The target was a type II toxin-antitoxin system RelE/ParE family toxin from Cytophagales.

Target sequence: MTDIYFSQEAEQQLEEIVNYLSENWSEQVKINFLALLADKLQLIVQMPEMYRRSEKREGLRECVLNRQTVLYYKTTPDSIEVVALLSARRGPDE

Starting nanobody, numbered sequentially along the chain: QVQLVESGGGLVQAGGSLRLSCAASGRTFSIREMGWFRQAPGKEREFVAAISIRVGMTYYADSVKGRFTISRDNAKNTVYLQMNSLKPEDTAVYYCAAASRLLYRGSPSSYDYWGQGTQVTVSS

Predicted complex (target, then binder):
């Protein structure tokens, strides 16, 4: 089985997102986001190359979680690393 | 540097429920993930459930989804496994494990600390 682990930066970004959702929206919105994230991670484990390569971040693939957040990851022979979770920006510098 | 102590195991009839607890002590601020594994006689240790300590994201093995619920009490450095609708196939030694990095469905080798295990026996 392929393991997924988070970089230190990605973990920090996830904590920030989760805190923002619970503080500014609701606990239920946080729960829904985490369920969505888990669903996407399961798909990535099953098909590590299903999501497109990032144009902006060489060597990474990008998985759009929702309108607000993009997950960036890379694959190695033994594992998958979530490198970042960043805002899905509307502007050209995303 | 981290010690894990499981409790709550025992004998229960099929269809019943148990709640396992795992209390962490020592340098617990470094723990990012806690989970449960189980091992039946003659079988490999298998993943059951895990929770990210800081975020609260949960994962379950397919065999237990909908029946087991993992939760945490960060003030007590404790995670719980609520096991409902137990089946004889759930009979095993249940081990608590912890990792110093955030994981999704980590293999046993990804976990740094282990408890001694607690026996769960489900009779027909």
């Amino acid at each position: 089985m392929t393991d997924i682990y988070f970089s230190q930066e990605a973990e920090q970004q996830l904590e920030e997102i989760v805190n923002y959702l619970s503080e500014n929206w609701s606990e239920q919105v946080k729960i829904n986001f985490l369920a969505l994230l888990a669903d996407k991670l399961q798909l990535i484990v099953q098909m590590p190359e299903m999501y497109r390569r990032s144009e902006k971040r060489e060597g990474l693939r990008e998985c759009v979680l929702n309108r607000q957040t993009v997950l960036y990851y890379k694959t190695t022979p033994d594992s998958i690393e979530v490198v970042a979770l960043l805002s899905a920006r509307r502007g050209p510098d995303e | 540097q981290v010690q894990l102590v499981e409790s709550g195991g025992g004998l229960v009839q099929a269809g019943g429920s148990l709640r396992l607890s795992c209390a962490a002590s020592g340098r617990t601020f470094s723990i990012r993930e806690m989970g449960w594994f189980r091992q039946a006689p003659g079988k490999e240790r298998e993943f059951v459930a895990a929770i990210s300590i800081r975020v609260g994201m949960t994962y379950y093995a397919d065999s237990v989804k909908g029946r087991f619920t993992i939760s945490r009490d960060n003030a007590k450095n404790t995670v719980y496994l609520q096991m409902n609708s137990l089946k004889p196939e759930d009979t095993a030694v249940y081990y608590c494990a912890a990792a110093s990095r955030l994981l999704y469905r980590g293999s046993p080798s990804s976990y740094d600390y282990w408890g001694q295990g607690t026996q769960v026996t489900v009779s027909s």

All structures and binding effects described here were computed, and none was measured.

## R32G/L103Q

The first variant, R32G/L103Q, reduced predicted binding. In the starting nanobody, R32 in CDR1 lay against the target's E11 and formed a salt bridge with it, whereas glycine made no lasting contact. In CDR3, Q103 rested on target Y5 as leucine had. The binder's R54 picked up a salt bridge to E11, among other shifts. Losing R32 was a plausible cause, although the substitutions were not tested separately.

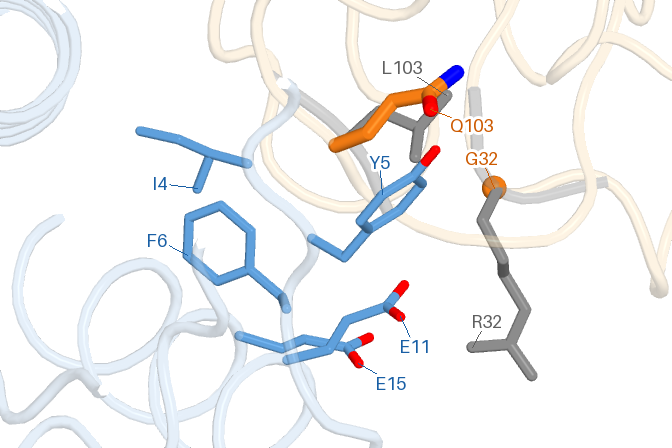
R32G and L103Q near target Y5, E11 and E15, with old side chains in gray, new ones in orange and target residues in blue. The close-ups each come from a single predicted structure, whose polar contacts are dashed; only those that persist from model to model count as bonds in the text.

## V55N/L103I

With V55N/L103I, computed binding fell sharply, and the complex could not be modelled reliably. V55 in CDR2 had sat against L14, E15 and L34 on the target's helices. A polar amide may have suited this largely hydrophobic patch poorly, but there were no trustworthy new contacts to check, and L103I could have contributed.

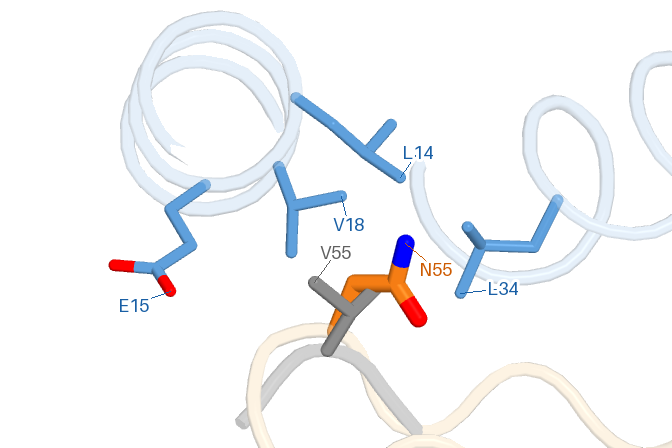
V55N laid onto the earlier design's pose, beside target L14, E15, V18 and L34.

## M57L/Y104F

Predicted binding improved with M57L/Y104F. In CDR2, methionine had touched target F6, L34, L37 and L41, while leucine settled on L34, L37 and A38. In CDR3, F104 kept the backbone hydrogen bond to target I4 and the packing on I4, A38 and L41. Its contacts with Q42 and V45 dropped out, though they returned in later models.

Leucine is less flexible than methionine, and phenylalanine has no hydroxyl to bury, so either might have suited this nonpolar surface. Both were carried forward in the best design so far.

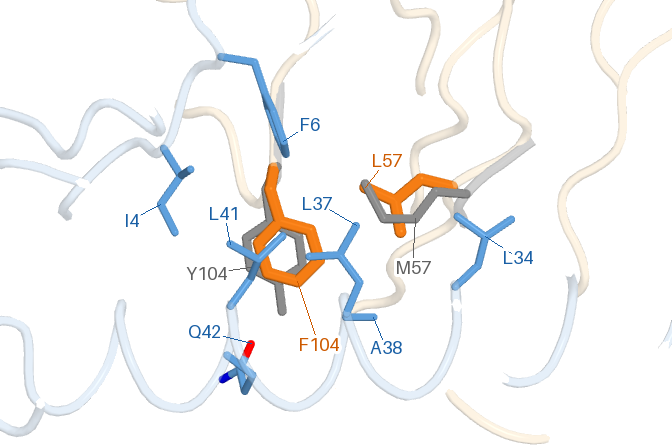
M57L and Y104F among target I4, F6, L34, L37, A38, L41 and Q42.

## R101F/L103M

R101F/L103M left predicted binding essentially unchanged. Both CDR3 positions leaned on target Y5 before and after, which suggested that this aromatic ring accepted quite different neighbors. Neither substitution was kept.

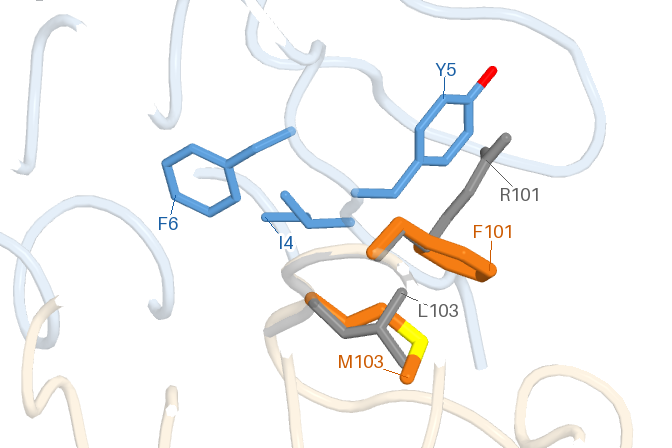
R101F and L103M beside target I4, Y5 and F6.

## R105S

Computed binding went up with the single CDR3 substitution R105S. Arginine had lain against target V45, whereas serine nestled against D3 and hydrogen-bonded to it. The binder's S107 gave up its own hydrogen bonds to D3, and S110 gained packing on target Y5. A small hydroxyl side chain apparently let the loop sit more favorably along the target's N-terminal strand. This variant became the best design so far.

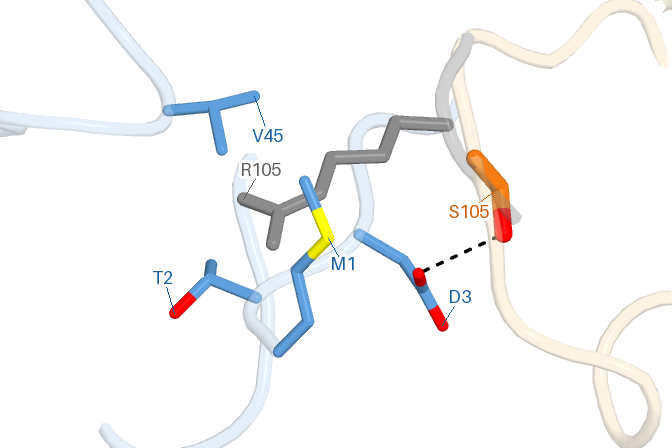
R105S with target M1, T2, D3 and V45.

## R32H/R54E

R32H/R54E greatly reduced predicted binding and yielded no dependable model of the complex. R32 had been paired with target E11, and R54 in CDR2 had rested on E15. Histidine is shorter than arginine and mostly neutral, and glutamate would bring a negative charge toward an already acidic helix face. A charge mismatch was a reasonable inference, though neither substitution could be blamed alone.

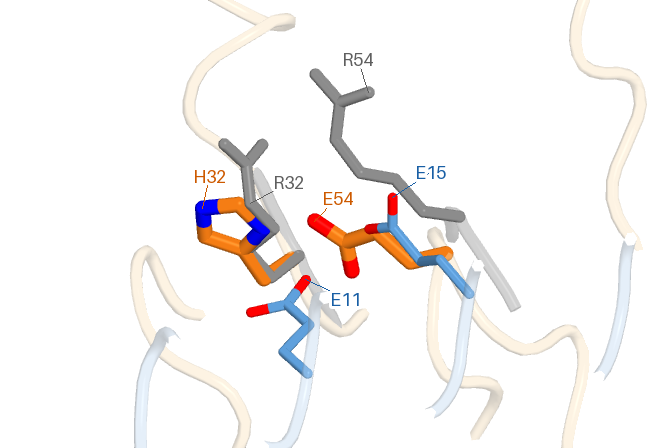
R32H and R54E laid onto the earlier design's pose, near target E11 and E15.

## R54H/S105K

Computed binding went down for R54H/S105K. Histidine only grazed target E15, where arginine had packed. Lysine left target D3 for V45, and the binder's S107 resumed hydrogen bonding to D3. This recreated the arrangement seen with R105, so it probably undid the benefit of serine, although H54 may also have cost something.

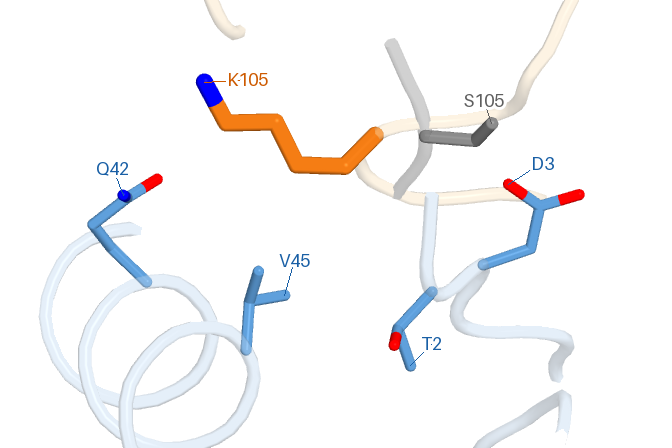
S105K with target T2, D3, Q42 and V45.

## V55L

V55L reduced predicted binding. Leucine touched target L14, E15 and V18, just as valine did in the best design so far. Elsewhere, the binder's R32 lost its packing on E11, and S110 its packing on Y5. Leucine branches farther from the backbone than valine, and that shape may have nudged the nanobody out of place.

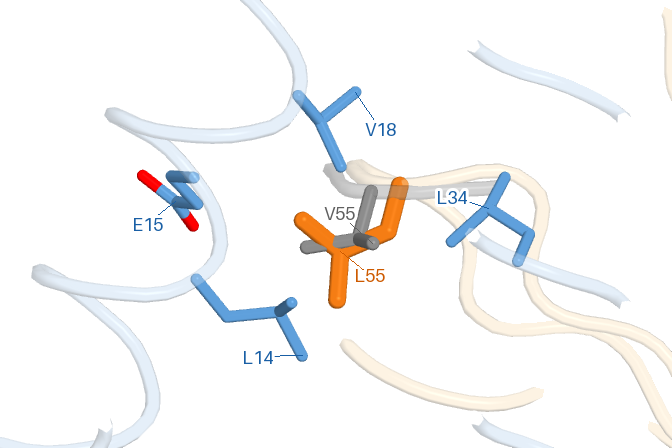
V55L against target L14, E15, V18 and L34.

## V55I

With V55I, predicted binding was about the same. Isoleucine stayed on target L14 and E15, though no longer on V18. Like valine, it branches at the beta carbon, which may explain why it was tolerated when leucine, of the same size, was not. Valine was retained.

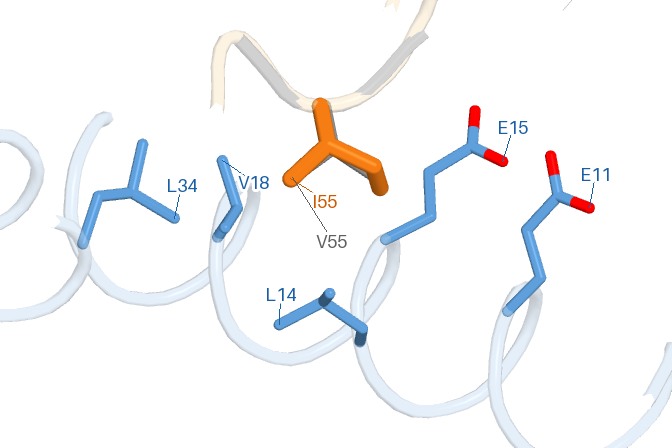
V55I with target E11, L14, E15, V18 and L34.

## L102Q

L102Q made no appreciable difference to computed binding. The CDR3 leucine had formed a backbone-to-backbone hydrogen bond with target F6 and packed on F6 and E11. Glutamine preserved all of this and added a backbone-mediated hydrogen bond with E11. The new bond may only have offset the cost of taking a polar group out of water. Leucine stayed.

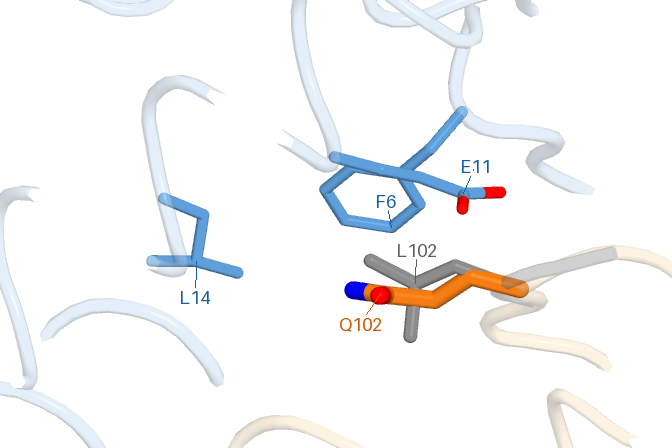
L102Q beside target F6, E11 and L14.

## L102D/S105T

Predicted binding dropped steeply with L102D/S105T. Aspartate still touched target F6 and E11 and made a backbone-mediated hydrogen bond with E11, but the backbone pairing with F6 was gone, and its negative charge lay close to that of E11. Threonine kept serine's contacts with target D3. The binder's F104 also came away from V45, and S110 stopped packing on Y5. Repulsion and the broken pairing made D102 the likelier cause, though it was never tested alone.

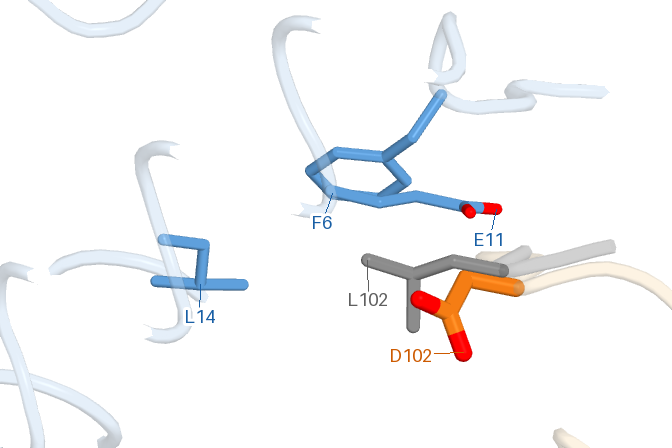
L102D beside target F6, E11 and L14.

## R54K

Computed binding held steady with R54K. Lysine lay against target E15 as arginine had, offering the same charge on a similarly long chain. The guanidinium group thus seemed dispensable here, but arginine remained in the design.

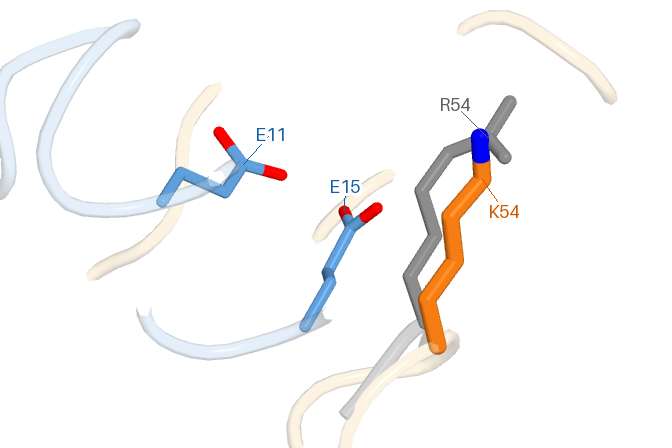
R54K near target E11 and E15.

## S110F

S110F, in CDR3, left predicted binding much as it was. Serine had hydrogen-bonded to target D3 and Y5 and packed on Y5. Phenylalanine lost those bonds but lay against both residues. Added packing appeared to balance the lost polar contacts, and the substitution was not kept.

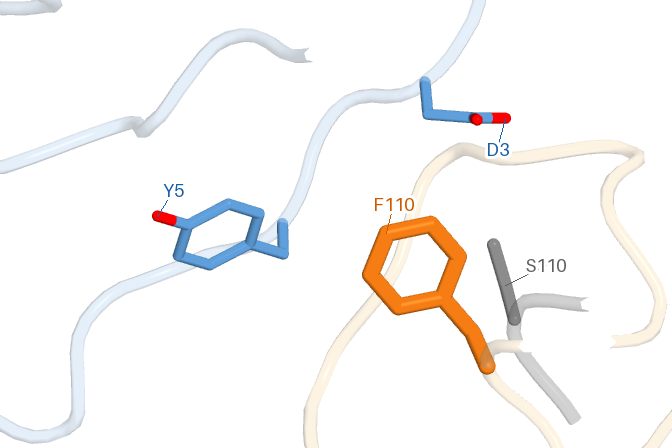
S110F against target D3 and Y5.

## L102M

L102M improved predicted binding. Methionine retained the backbone hydrogen bond with target F6 and the packing on F6 and E11, and it also reached L14. Its long, unbranched, nonpolar side chain probably gained hydrophobic contact that leucine and glutamine had missed, without disturbing the backbone. M102 joined the best design so far.

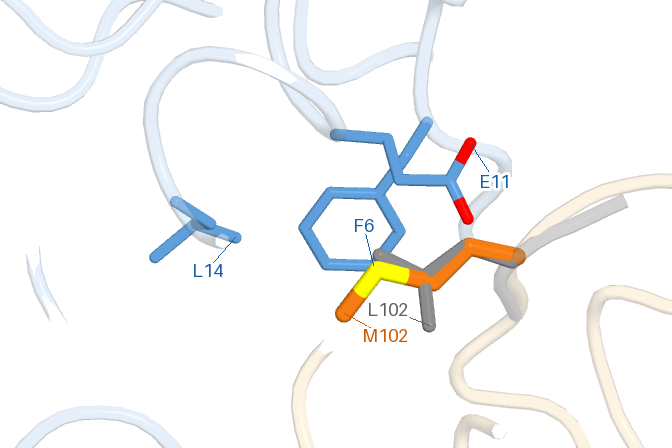
L102M with target F6, E11 and L14.

## R54N/R101I

For R54N/R101I, predicted binding was effectively unchanged. Asparagine traded arginine's packing on target E15 for a hydrogen bond to E11. Isoleucine took over the contact with target Y5, while the binder's S110 no longer packed there. Neither position seemed to require a positive charge, unless opposing effects had cancelled. The pair was not adopted.

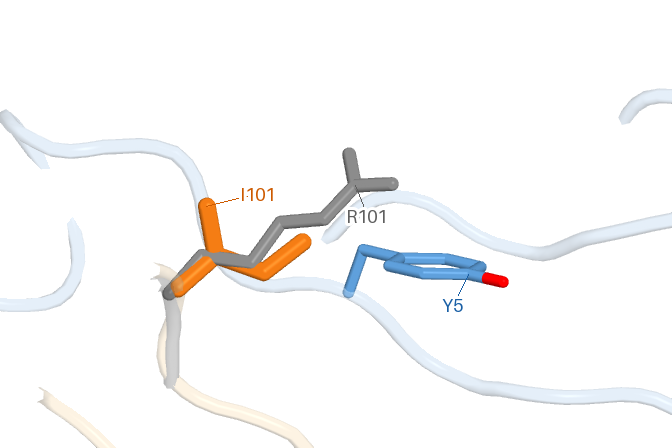
R101I beside target Y5.

## L103F

Computed binding stayed level with L103F. Phenylalanine rested on target Y5 as leucine had, and the binder's S110 lost its packing on that residue. The aromatic ring found no new partner and brought no net gain, so leucine was kept.

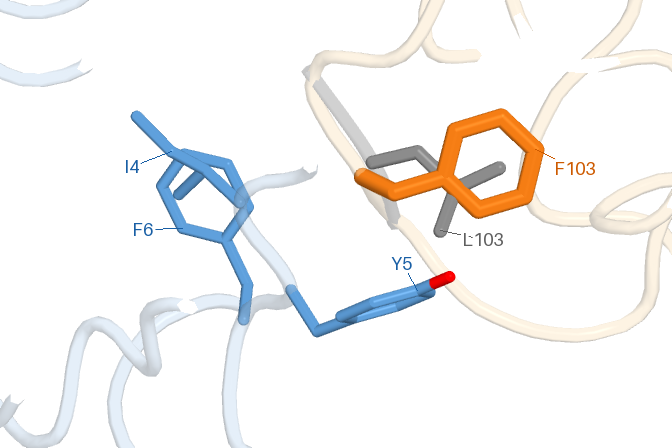
L103F with target I4, Y5 and F6.

## F104W

F104W had little effect on predicted binding. Tryptophan maintained the backbone hydrogen bond to target I4 and the packing on I4, A38 and L41, but lacked phenylalanine's contacts with Q42 and V45. The site seemed to have room for a larger ring without rewarding it, and F104 remained.

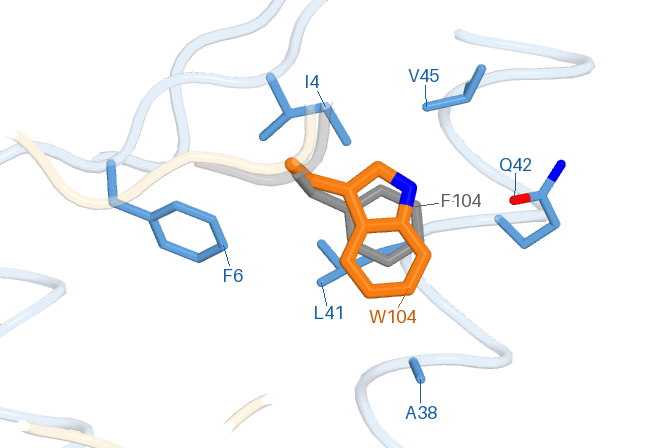
F104W among target I4, F6, A38, L41, Q42 and V45.

## V55W

With V55W, computed binding went down by a large margin. Valine had touched target L14 and E15, and tryptophan extended to V18 and L34 as well. However, the binder's R32 lost its packing on E11, and R54 exchanged packing on E15 for a salt bridge. Framework R72 also moved away from the like-charged target K30, which evidently did not compensate. As with leucine, the side chain may have displaced its neighbors, so touching more of the target did not mean fitting it better.

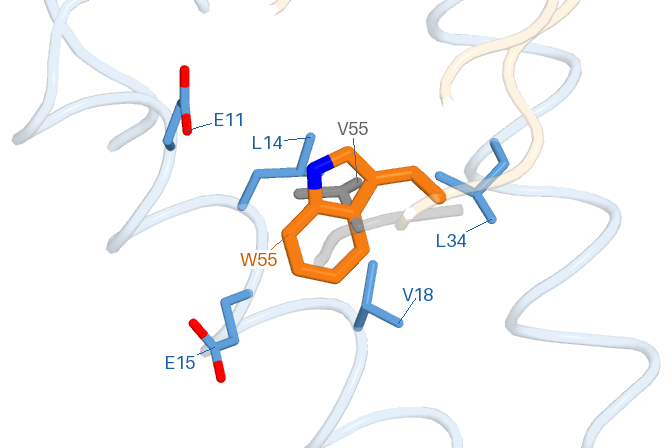
V55W against target E11, L14, E15, V18 and L34.

## The resulting design and the target's preferences

The best design overall carried M57L/L102M/Y104F/R105S. Its predicted binding was far better than that of the starting nanobody, and its interface was modelled with confidence.

Final sequence: QVQLVESGGGLVQAGGSLRLSCAASGRTFSIREMGWFRQAPGKEREFVAAISIRVGLTYYADSVKGRFTISRDNAKNTVYLQMNSLKPEDTAVYYCAAASRMLFSGSPSSYDYWGQGTQVTVSS

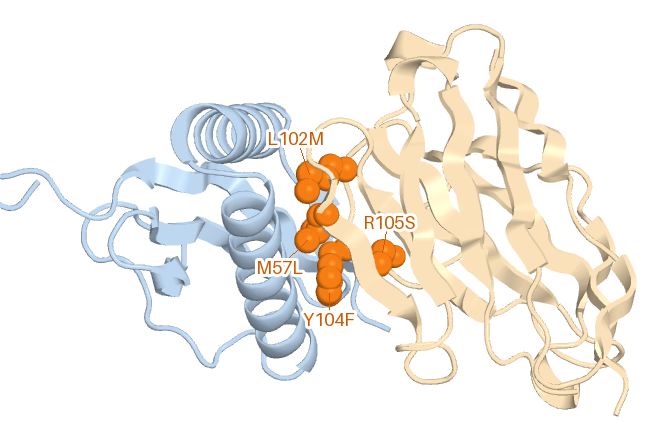
The whole final complex, with the target in pale blue, the binder in pale orange and side chains that differ from the start as orange spheres.

The predictions favored a CDR3 running along the target's N-terminal strand, with backbone hydrogen bonds from binder position 102 to F6 and from 104 to I4. Position 102 did best with methionine, which reached target L14. Position 104 suited an aromatic ring against target I4, A38 and L41, and position 105 a small serine bonded to D3. Binder positions 101, 103 and 110, around target Y5, were comparatively permissive.

On the target's helices, the predictions favored a compact, beta-branched hydrophobic residue at binder position 55, against L14 and E15. Leucine at 57 lay on target L34, L37 and A38, although its benefit was seen only together with F104. Arginine at 32, paired with target E11, appeared worth keeping, while position 54 accepted arginine, lysine or, alongside I101, asparagine.

The predictions disfavored leucine and especially tryptophan at binder position 55, and long basic side chains at 105. On the less certain evidence of paired substitutions, they also argued against asparagine at 55, replacing R32, and placing acidic residues at 54 or 102, close to the target's E11 and E15.